# Swapping residues in a nanobody against a receiver domain protein

The target is a cyclic-phosphate processing Receiver domain-containing protein from Acidobacteriota. Its site spans helices, strands and loops, including the C-terminal tail, and mixes hydrophobic side chains with polar and charged ones.

Target sequence: MTERILIVEDDEGRCNWFRAQLLNYELDITCDVTEAICWLKERDYRVIFLDHDLVTEQYEATDFDDERTGYAVAQWLAAHPEYQREAEIVIHSLNYPGAERMLRVLQESGRQARHIPFTTLMMDPPL

The binder is a nanobody, a single antibody domain whose framework supports the loops CDR1, CDR2 and CDR3.

Starting binder sequence: DVQLQASGGGSVQAGGSLRLSCVASQNVSDFSYLGWYRQVPGSQRERVALILVTLPSYAGSVEGRFTISRDNAKNSIYLQMNNLKPEDSAVYYCRASDESSYWGQGTQVTVSS

Folding the sequences together gives this model.
Amino acid sequence: MTERILIVEDDEGRCNWFRAQLLNYELDITCDVTEAICWLKERDYRVIFLDHDLVTEQYEATDFDDERTGYAVAQWLAAHPEYQREAEIVIHSLNYPGAERMLRVLQESGRQARHIPFTTLMMDPPL
Amino acid sequence: DVQLQASGGGSVQAGGSLRLSCVASQNVSDFSYLGWYRQVPGSQRERVALILVTLPSYAGSVEGRFTISRDNAKNSIYLQMNNLKPEDSAVYYCRASDESSYWGQGTQVTVSS
């Protein structure tokens, strides 16, 4: 049976990189928090990759919108332990403060989670 | 400073099997990326198998014939190669990456008709 991987990411270049690495899996890729949560309720994933920043124009000091970032997905997973019980969660965000918040809430809920920044994850030297 | 020592290459007839090994100087669990590549003289090095975090993945030309694995207790990465074909002949290199990328020295695989 083909295993599923969830990738929550808005950058097309990164999405293409994941597709090139994970050839033998079914990839569910979205930048929409609502769609990601819908899939988490319906499907089983072996690994869940979460970015924090999903909309580039959300960087405003007075307009902090956790509801449309990967933090919302992390918070949902932490609050619903009956879903995705065996999934490993990889936070690949380069937003270190955001990644730390996501990691903390997931680990405090007992989930297998770690932060592997995307630049570390994609270390593929030119040939 | 990480070192990777590749071994297990050799000469085999078509249809045969070989198992490549790559021993790391530190825990292989420290790396988010582990892979095997191969190169024929005059060609670009190509990726044949990888483990991304915990997820194995294979090039189409070797899928179903090759298996990548790791043994964290032995700090080792393996490539089991079955049903070998002459076009699999190459120098095989192991690779490990985290914040930096490291390569093994290579091991020659020669498959004769």

Residues are numbered sequentially along each chain, not by an antibody scheme. Every structure and every effect described here is computed rather than measured. Each design is built from, and compared with, the best one so far, called the baseline.

## 1. p.Tyr33Phe, p.Leu52Ala and p.Leu55Ile

If these swaps are introduced, the predicted verdict for binding is a large impairment. In the baseline, binder Leu52 rests against target Trp17, Gln21 and Leu22, while binder Leu55 sits in a mostly hydrophobic pocket of target Ile5, Leu22, Tyr25, Arg46, Val47 and Phe49. Binder Tyr33, in CDR1, only grazes target Gln21. The variant cannot be placed reliably. Shrinking or reshaping the CDR2 leucines may spoil their fit, but no swap is isolated.

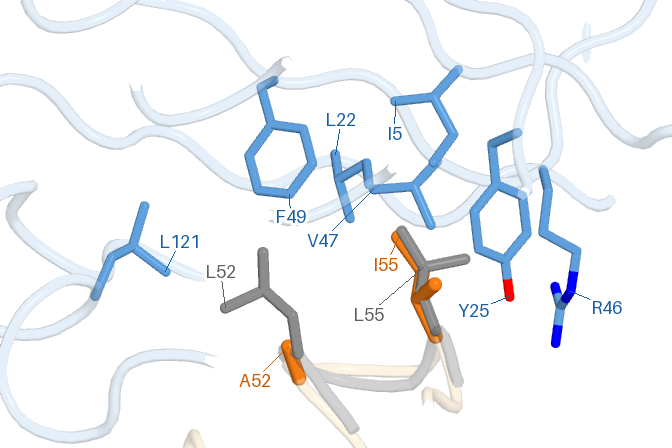
Close-up of p.Leu55Ile and p.Leu52Ala, with old side chains gray, new ones orange and target residues, including Leu22, Tyr25 and Phe49, blue. Each close-up shows one of several predicted models, with close polar atoms joined by dashes; the description keeps to bonds found in a majority of the models.

## 2. p.Leu52Gln, p.Val53Ser, p.Arg95Glu and p.Asp98Asn

The expected effect of this set is much weaker binding, and no dependable pose emerges. CDR2 turns polar where binder Leu52 meets target Trp17 and binder Val53 meets target Ile116. In CDR3, binder Arg95 forms a salt bridge with target Asp124, which a glutamate could repel. Either change could be costly, whereas binder Asp98 has little contact to lose.

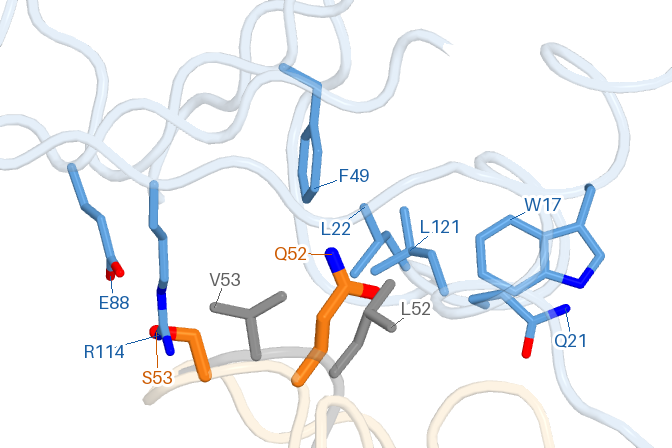
The p.Leu52Gln and p.Val53Ser swaps, laid onto the baseline pose, near target Trp17, Leu22 and Phe49.

## 3. p.Tyr33Arg, p.Leu50Ile and p.Leu52Lys

This variant shows greatly reduced predicted binding. Its position on the target is uncertain, so only the old contacts offer clues. Binder Tyr33 and Leu50 merely brush target Gln21, but a lysine replacing binder Leu52 would bring charge against target Trp17 and Leu22. Burying a charge without a partner is generally unfavorable and may contribute here.

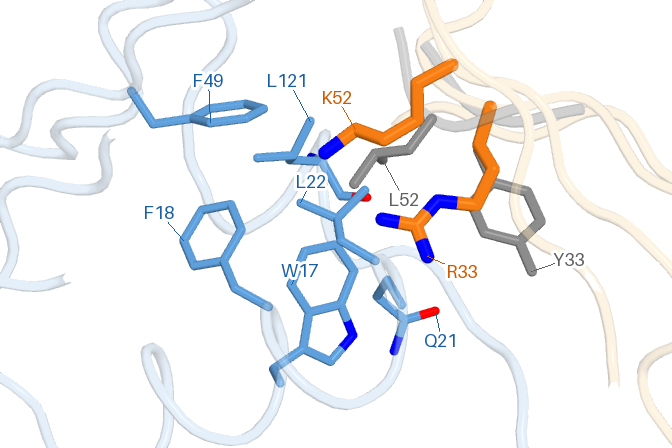
The p.Leu52Lys and p.Tyr33Arg swaps, laid onto the baseline pose, near target Trp17, Gln21 and Leu22.

## 4. p.Thr54Ile, p.Ser97Ala and p.Ser101Gly

With these swaps, the computed verdict is essentially no change, so the baseline stays. In CDR2, binder Thr54 hydrogen-bonds to target Glu88 and, through its backbone, to target Arg46. Isoleucine instead packs against those residues and target Val47, perhaps an even trade. Binder Ala97 and Gly101 only skim target Met123.

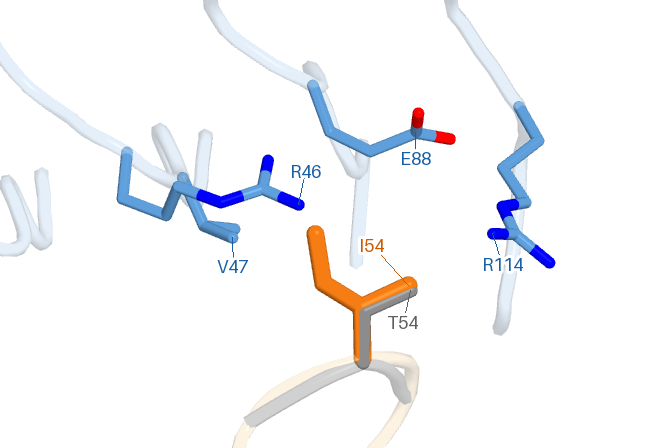
The p.Thr54Ile swap beside target Arg46, Val47 and Glu88.

## 5. p.Leu50Thr, p.Pro56Leu and p.Glu99Ser

The predicted effect of this combination is that binding gets far weaker, with no trustworthy placement. In the baseline, the backbone of binder Pro56 in CDR2 hydrogen-bonds to target Tyr25, while binder Leu50 and Glu99 make only glancing contact. That makes the proline swap a suspect, though a combined change cannot prove it.

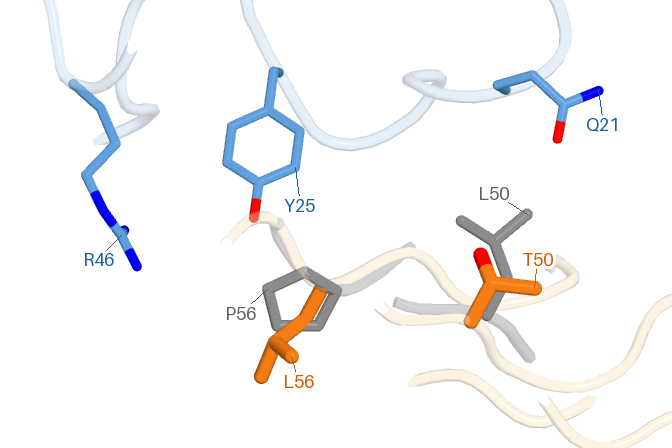
The p.Pro56Leu and p.Leu50Thr swaps with target Gln21, Tyr25 and Arg46.

## 6. p.Pro56Ala

The p.Pro56Ala variant shows sharply reduced modelled binding and no settled pose. Alanine could in principle make the same backbone hydrogen bond to target Tyr25, so the proline ring itself probably matters. By restricting the backbone, it may hold CDR2 in a shape that presents binder Leu55 to its pocket.

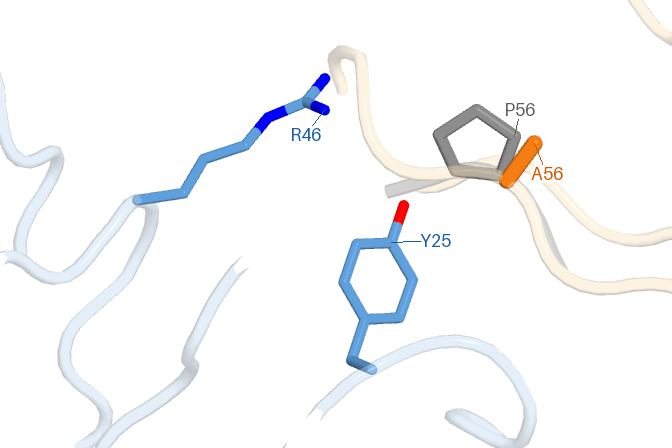
The p.Pro56Ala swap, laid onto the baseline pose, near target Tyr25 and Arg46.

## 7. p.Tyr33Gln

If p.Tyr33Gln is introduced, the predicted verdict is a large improvement, and this design becomes the baseline. Where tyrosine hardly reaches target Gln21, glutamine hydrogen-bonds to the backbone of target Leu121 and Met123. Its flexible amide seems well suited to the exposed backbone leading into the tail. The gain comes despite lost hydrogen bonds from binder Tyr37 to target Asp124 and from binder Ser57 to target Leu23 and Asn24.

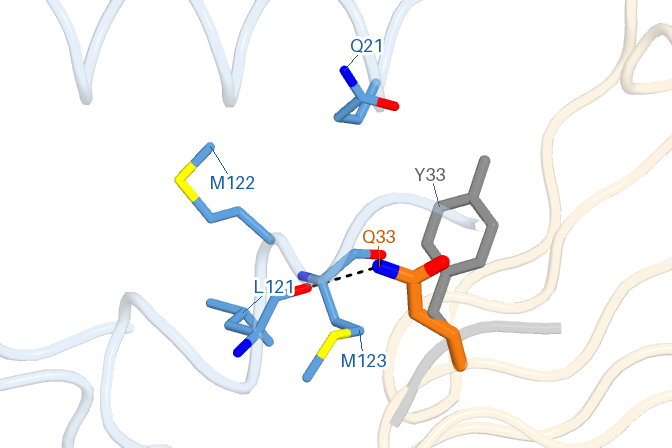
The p.Tyr33Gln swap with target Gln21, Leu121, Met122 and Met123.

## 8. p.Ser32Ala, p.Thr54Ile and p.Glu99Gly

The expected effect of these swaps is stronger binding, and all are carried forward. In CDR1, binder residue 32 shifts from target Ile116 to Thr120. Binder Ile54 again trades hydrogen bonds for packing against target Arg46, Val47 and Glu88, while binder residue 99 stays peripheral. Credit cannot be assigned, particularly as p.Thr54Ile also appears in the neutral design 4.

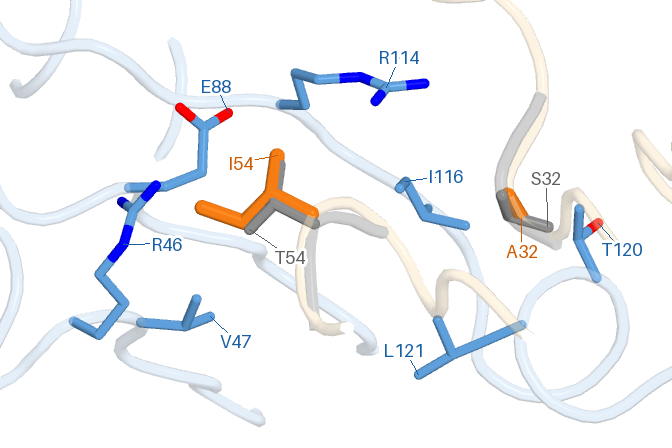
The p.Thr54Ile and p.Ser32Ala swaps with target Arg46, Val47, Glu88, Ile116 and Thr120.

## 9. p.Gln33Tyr

The p.Gln33Tyr variant shows much reduced predicted binding, so glutamine stays. The restored tyrosine packs against target Leu121 and bonds to its backbone, but the bond to target Met123 disappears. Binder Leu52 also loses contact with target Leu22 and Leu121, suggesting that the bulky ring disturbs nearby packing.

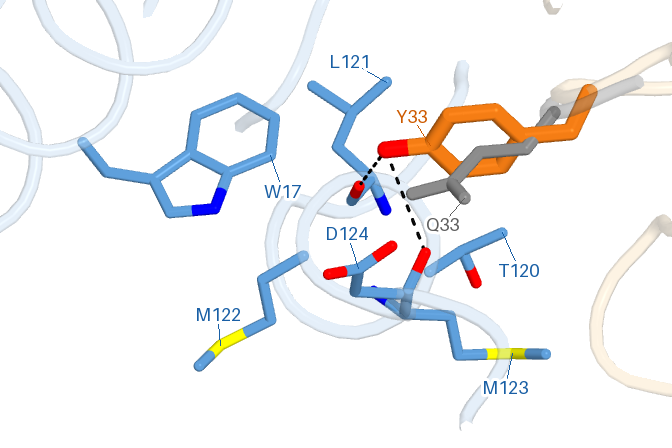
The p.Gln33Tyr swap with target Trp17, Leu121 and Met123.

## 10. p.Ser100Lys

If p.Ser100Lys is introduced, the computed verdict is no real change, and the baseline stands. Neither serine nor lysine makes lasting contact with the target from this CDR3 position, so the added charge probably stays in solvent.

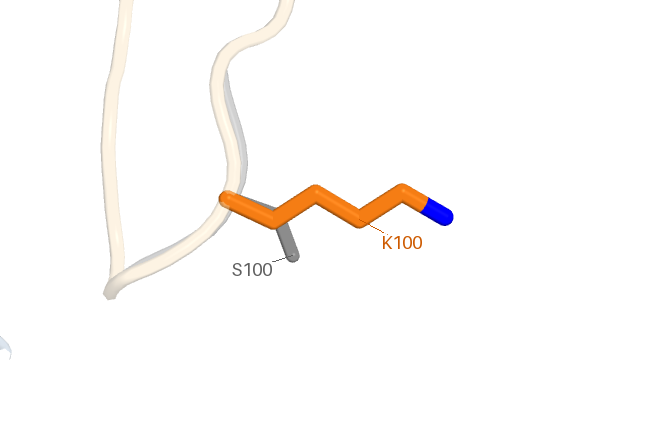
The p.Ser100Lys swap, with no target residue close enough to be drawn.

## 11. p.Arg95Tyr

The predicted effect of p.Arg95Tyr is that binding gets neither stronger nor weaker, and arginine is retained. Tyrosine gives up the hydrogen bond to the backbone of target Met123 but still lies against target Pro125. That bond may be dispensable here, or offset by new packing between binder Ser97 and target Met123.

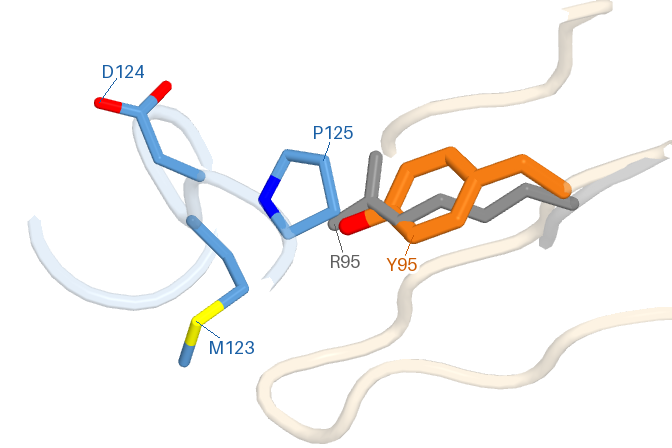
The p.Arg95Tyr swap with target Met123, Asp124 and Pro125.

## 12. p.Asp30Glu, p.Leu52Phe, p.Ile54Gln and p.Ser101Leu

This variant shows far poorer modelled binding and cannot be positioned with confidence. Binder Asp30 and Ser101 have little or no target contact in the baseline. Binder Leu52, however, fits among target Trp17, Leu22 and Leu121, where a rigid phenyl ring may be too large. Replacing binder Ile54 could also cost packing against target Val47.

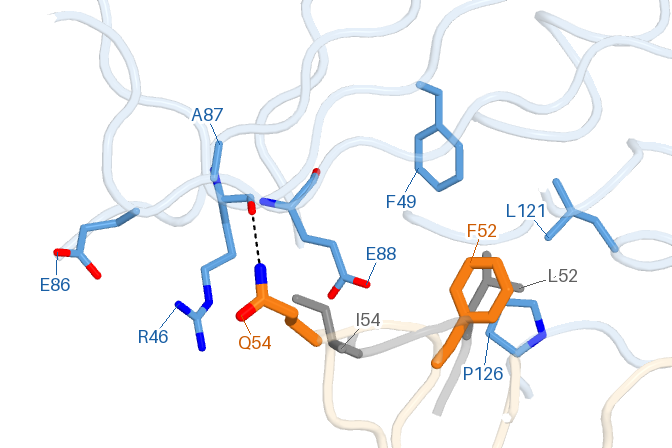
The p.Ile54Gln and p.Leu52Phe swaps with target Arg46, Phe49, Glu88 and Leu121.

## 13. p.Gly99Leu

With p.Gly99Leu, the predicted verdict is impairment, so glycine stays. Both residues only brush target Thr120 and Met123, and the contacts do not explain the loss. One possibility is that this stretch of CDR3 accommodates a bulky side chain poorly.

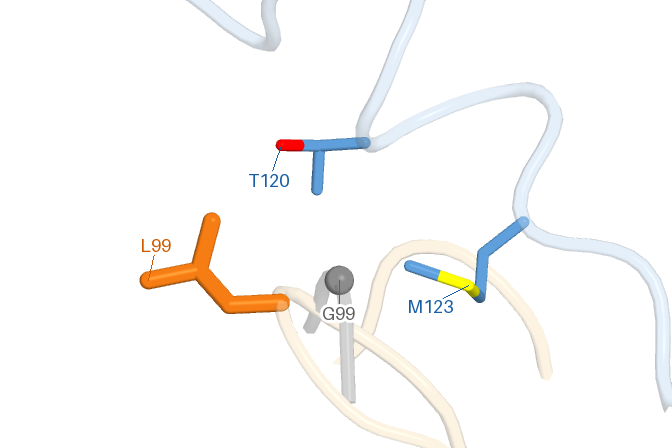
The p.Gly99Leu swap beside target Thr120 and Met123.

## 14. p.Ser29Pro, p.Leu55Lys, p.Arg95Gln and p.Ser97Phe

The expected effect of this set is far weaker binding, with no reliable pose. Lysine at binder position 55 would put a charge among target Ile5, Leu22, Val47 and Phe49, a plausible cause. Proline could also disrupt the backbone hydrogen bond from binder Ser29 to target Arg114, and the CDR3 swaps near target Met123 cannot be ruled out.

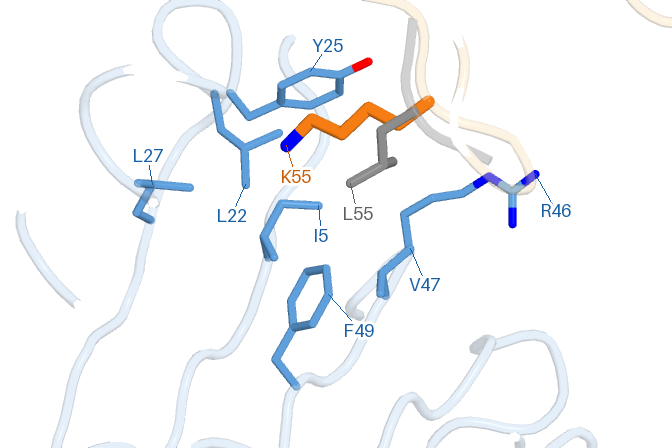
The p.Leu55Lys swap, laid onto the baseline pose, among target Ile5, Leu22, Tyr25, Val47 and Phe49.

## 15. p.Gly99Ser

The p.Gly99Ser variant shows roughly unchanged predicted binding and is not adopted. Serine keeps the faint contact with target Thr120 and Met123. Read alongside design 13, this suggests that binder position 99 prefers a small residue without strictly requiring glycine.

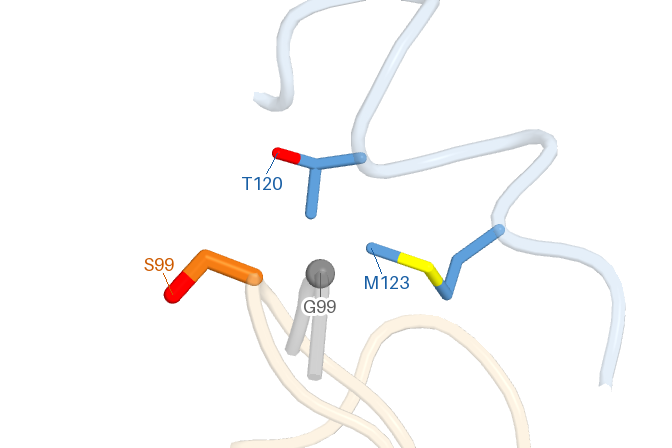
The p.Gly99Ser swap beside target Thr120 and Met123.

## 16. p.Ala32Tyr, p.Val53Trp and p.Leu55Val

If these swaps are introduced, the computed verdict is severe impairment, and the binder's placement becomes uncertain. Large rings replace binder Ala32, which meets target Thr120, and binder Val53, which meets target Val90 and Ile116. Meanwhile, valine shortens the side chain in the pocket around target Ile5. Crowding, an underfilled pocket or both could be responsible.

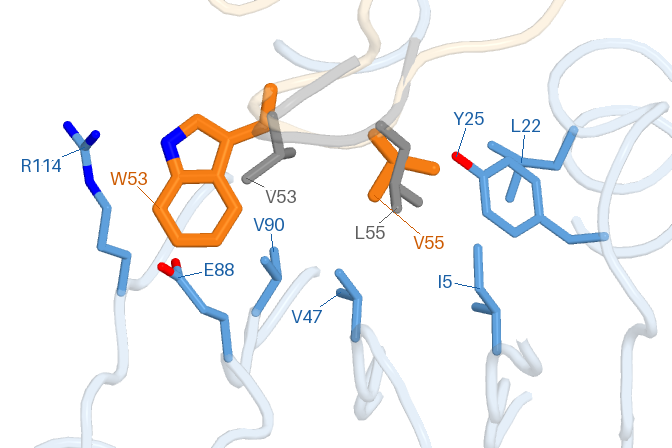
The p.Leu55Val and p.Val53Trp swaps with target Ile5, Leu22, Val47 and Val90.

## 17. p.Ala32Ile

The predicted effect of p.Ala32Ile is weaker binding, so alanine stays. Isoleucine reaches target Ile116 and Leu121 instead of Thr120, but binder Ser29 loses its backbone bond to target Arg114 and binder Val53 parts from target Val90. The larger side chain seems to gain its contacts at the expense of others.

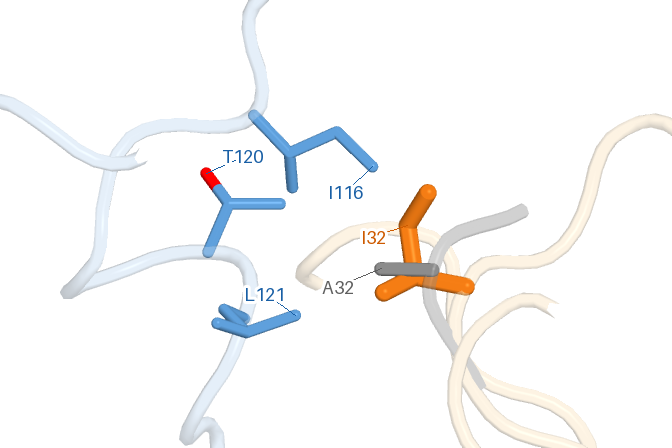
The p.Ala32Ile swap with target Ile116, Thr120 and Leu121.

## 18. p.Val53Ile, p.Ser97Gly, p.Asp98Tyr and p.Ser100Lys

This variant shows improved predicted binding and becomes the baseline. Binder Ile53 keeps contact with target Val90 and reaches target Phe49 and Leu121 in place of Ile116. Binder Tyr98 now covers target Ile116 and Thr120, where aspartate only grazes the latter. Binder Gly97 and Lys100 touch the tail lightly, and binder Gln33 moves a hydrogen bond from the backbone of target Met123 to that of Met122. Fuller hydrophobic coverage may explain the gain, though no single swap can be credited.

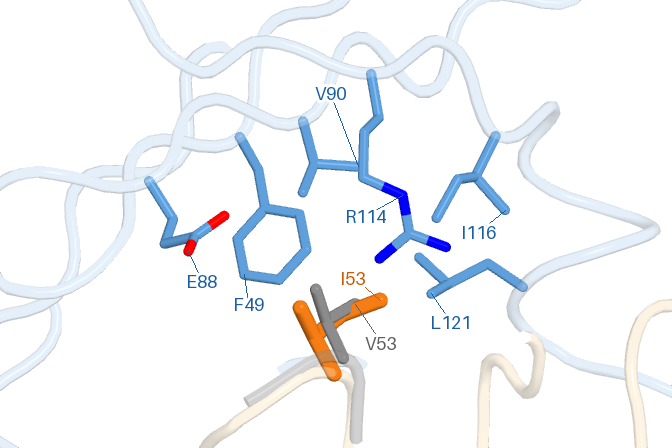
The p.Val53Ile swap with target Phe49, Val90, Ile116 and Leu121.

## 19. p.Ala32Gly, p.Leu50Phe and p.Ile54Val

With these swaps, the predicted verdict is impairment, and the baseline stands. Binder Gly32 loses alanine's contact with target Leu121, and binder Val54 retains target Arg46 but no longer reaches Val47 or Glu88. Binder Phe50 lies against target Gln21, as leucine does. Trimming useful packing is a reasonable explanation, but the effects are not separated.

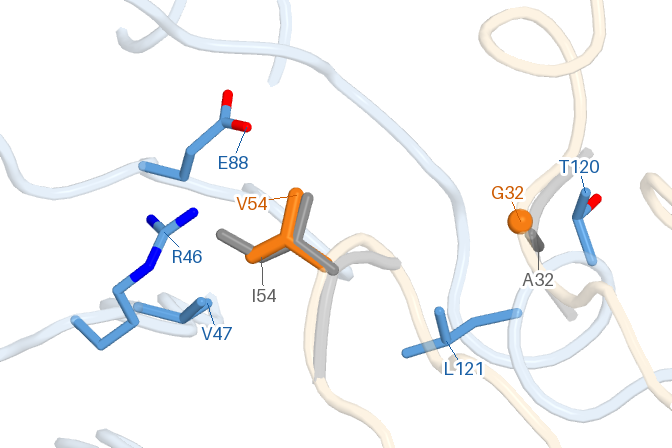
The p.Ile54Val and p.Ala32Gly swaps with target Arg46, Val47, Glu88 and Leu121.

## The resulting binder

Design 18 is the best overall, with a confidently modelled interface and far better predicted binding than the start. It carries p.Ser32Ala, p.Tyr33Gln, p.Val53Ile, p.Thr54Ile, p.Ser97Gly, p.Asp98Tyr, p.Glu99Gly and p.Ser100Lys.

Final binder sequence: DVQLQASGGGSVQAGGSLRLSCVASQNVSDFAQLGWYRQVPGSQRERVALILIILPSYAGSVEGRFTISRDNAKNSIYLQMNNLKPEDSAVYYCRAGYGKSYWGQGTQVTVSS

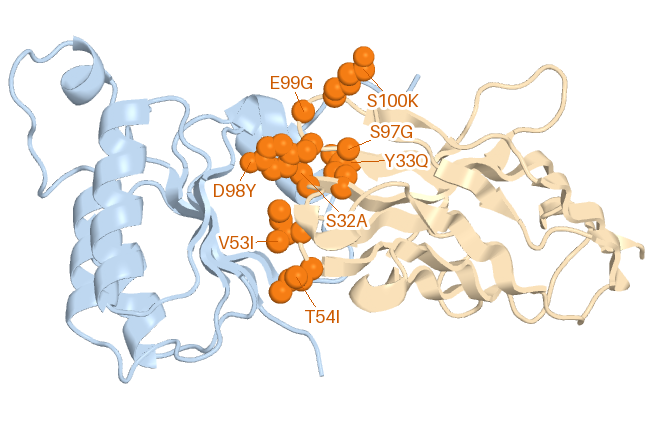
The whole final complex, with the target pale blue, the binder pale orange and side chains that differ from the start as orange spheres.

## What this target wants from a binder

The predictions favor an aliphatic CDR2. Binder Leu52 lies against target Trp17, Leu22 and Leu121, binder Ile53 against target Phe49 and Val90, and binder Ile54 across target Arg46, Val47 and Glu88. Binder Leu55 fills the pocket around target Ile5 and Tyr25, with binder Pro56 probably shaping the loop. Of these, only the proline is tested alone.

Toward the target's tail, the predictions favor hydrogen bonding, most clearly from glutamine at binder position 33 to the backbone around target Leu121. In the final model, binder Arg95, Gly99 and Ser101 also bond to target Asp124, although tyrosine is tolerated at position 95 in an earlier baseline. The binder's framework residues Tyr37 and Trp103 rest on target Pro126. Alanine suits binder position 32, a small residue suits 99, and tyrosine at 98 may add useful packing.

The predictions argue against tyrosine at binder position 33, bulky side chains at 32 or 99, and removing the proline at 56. Every design that replaces binder Leu52 or Leu55 is also predicted to bind far more weakly, always alongside other swaps, so keeping both leucines is the safer choice.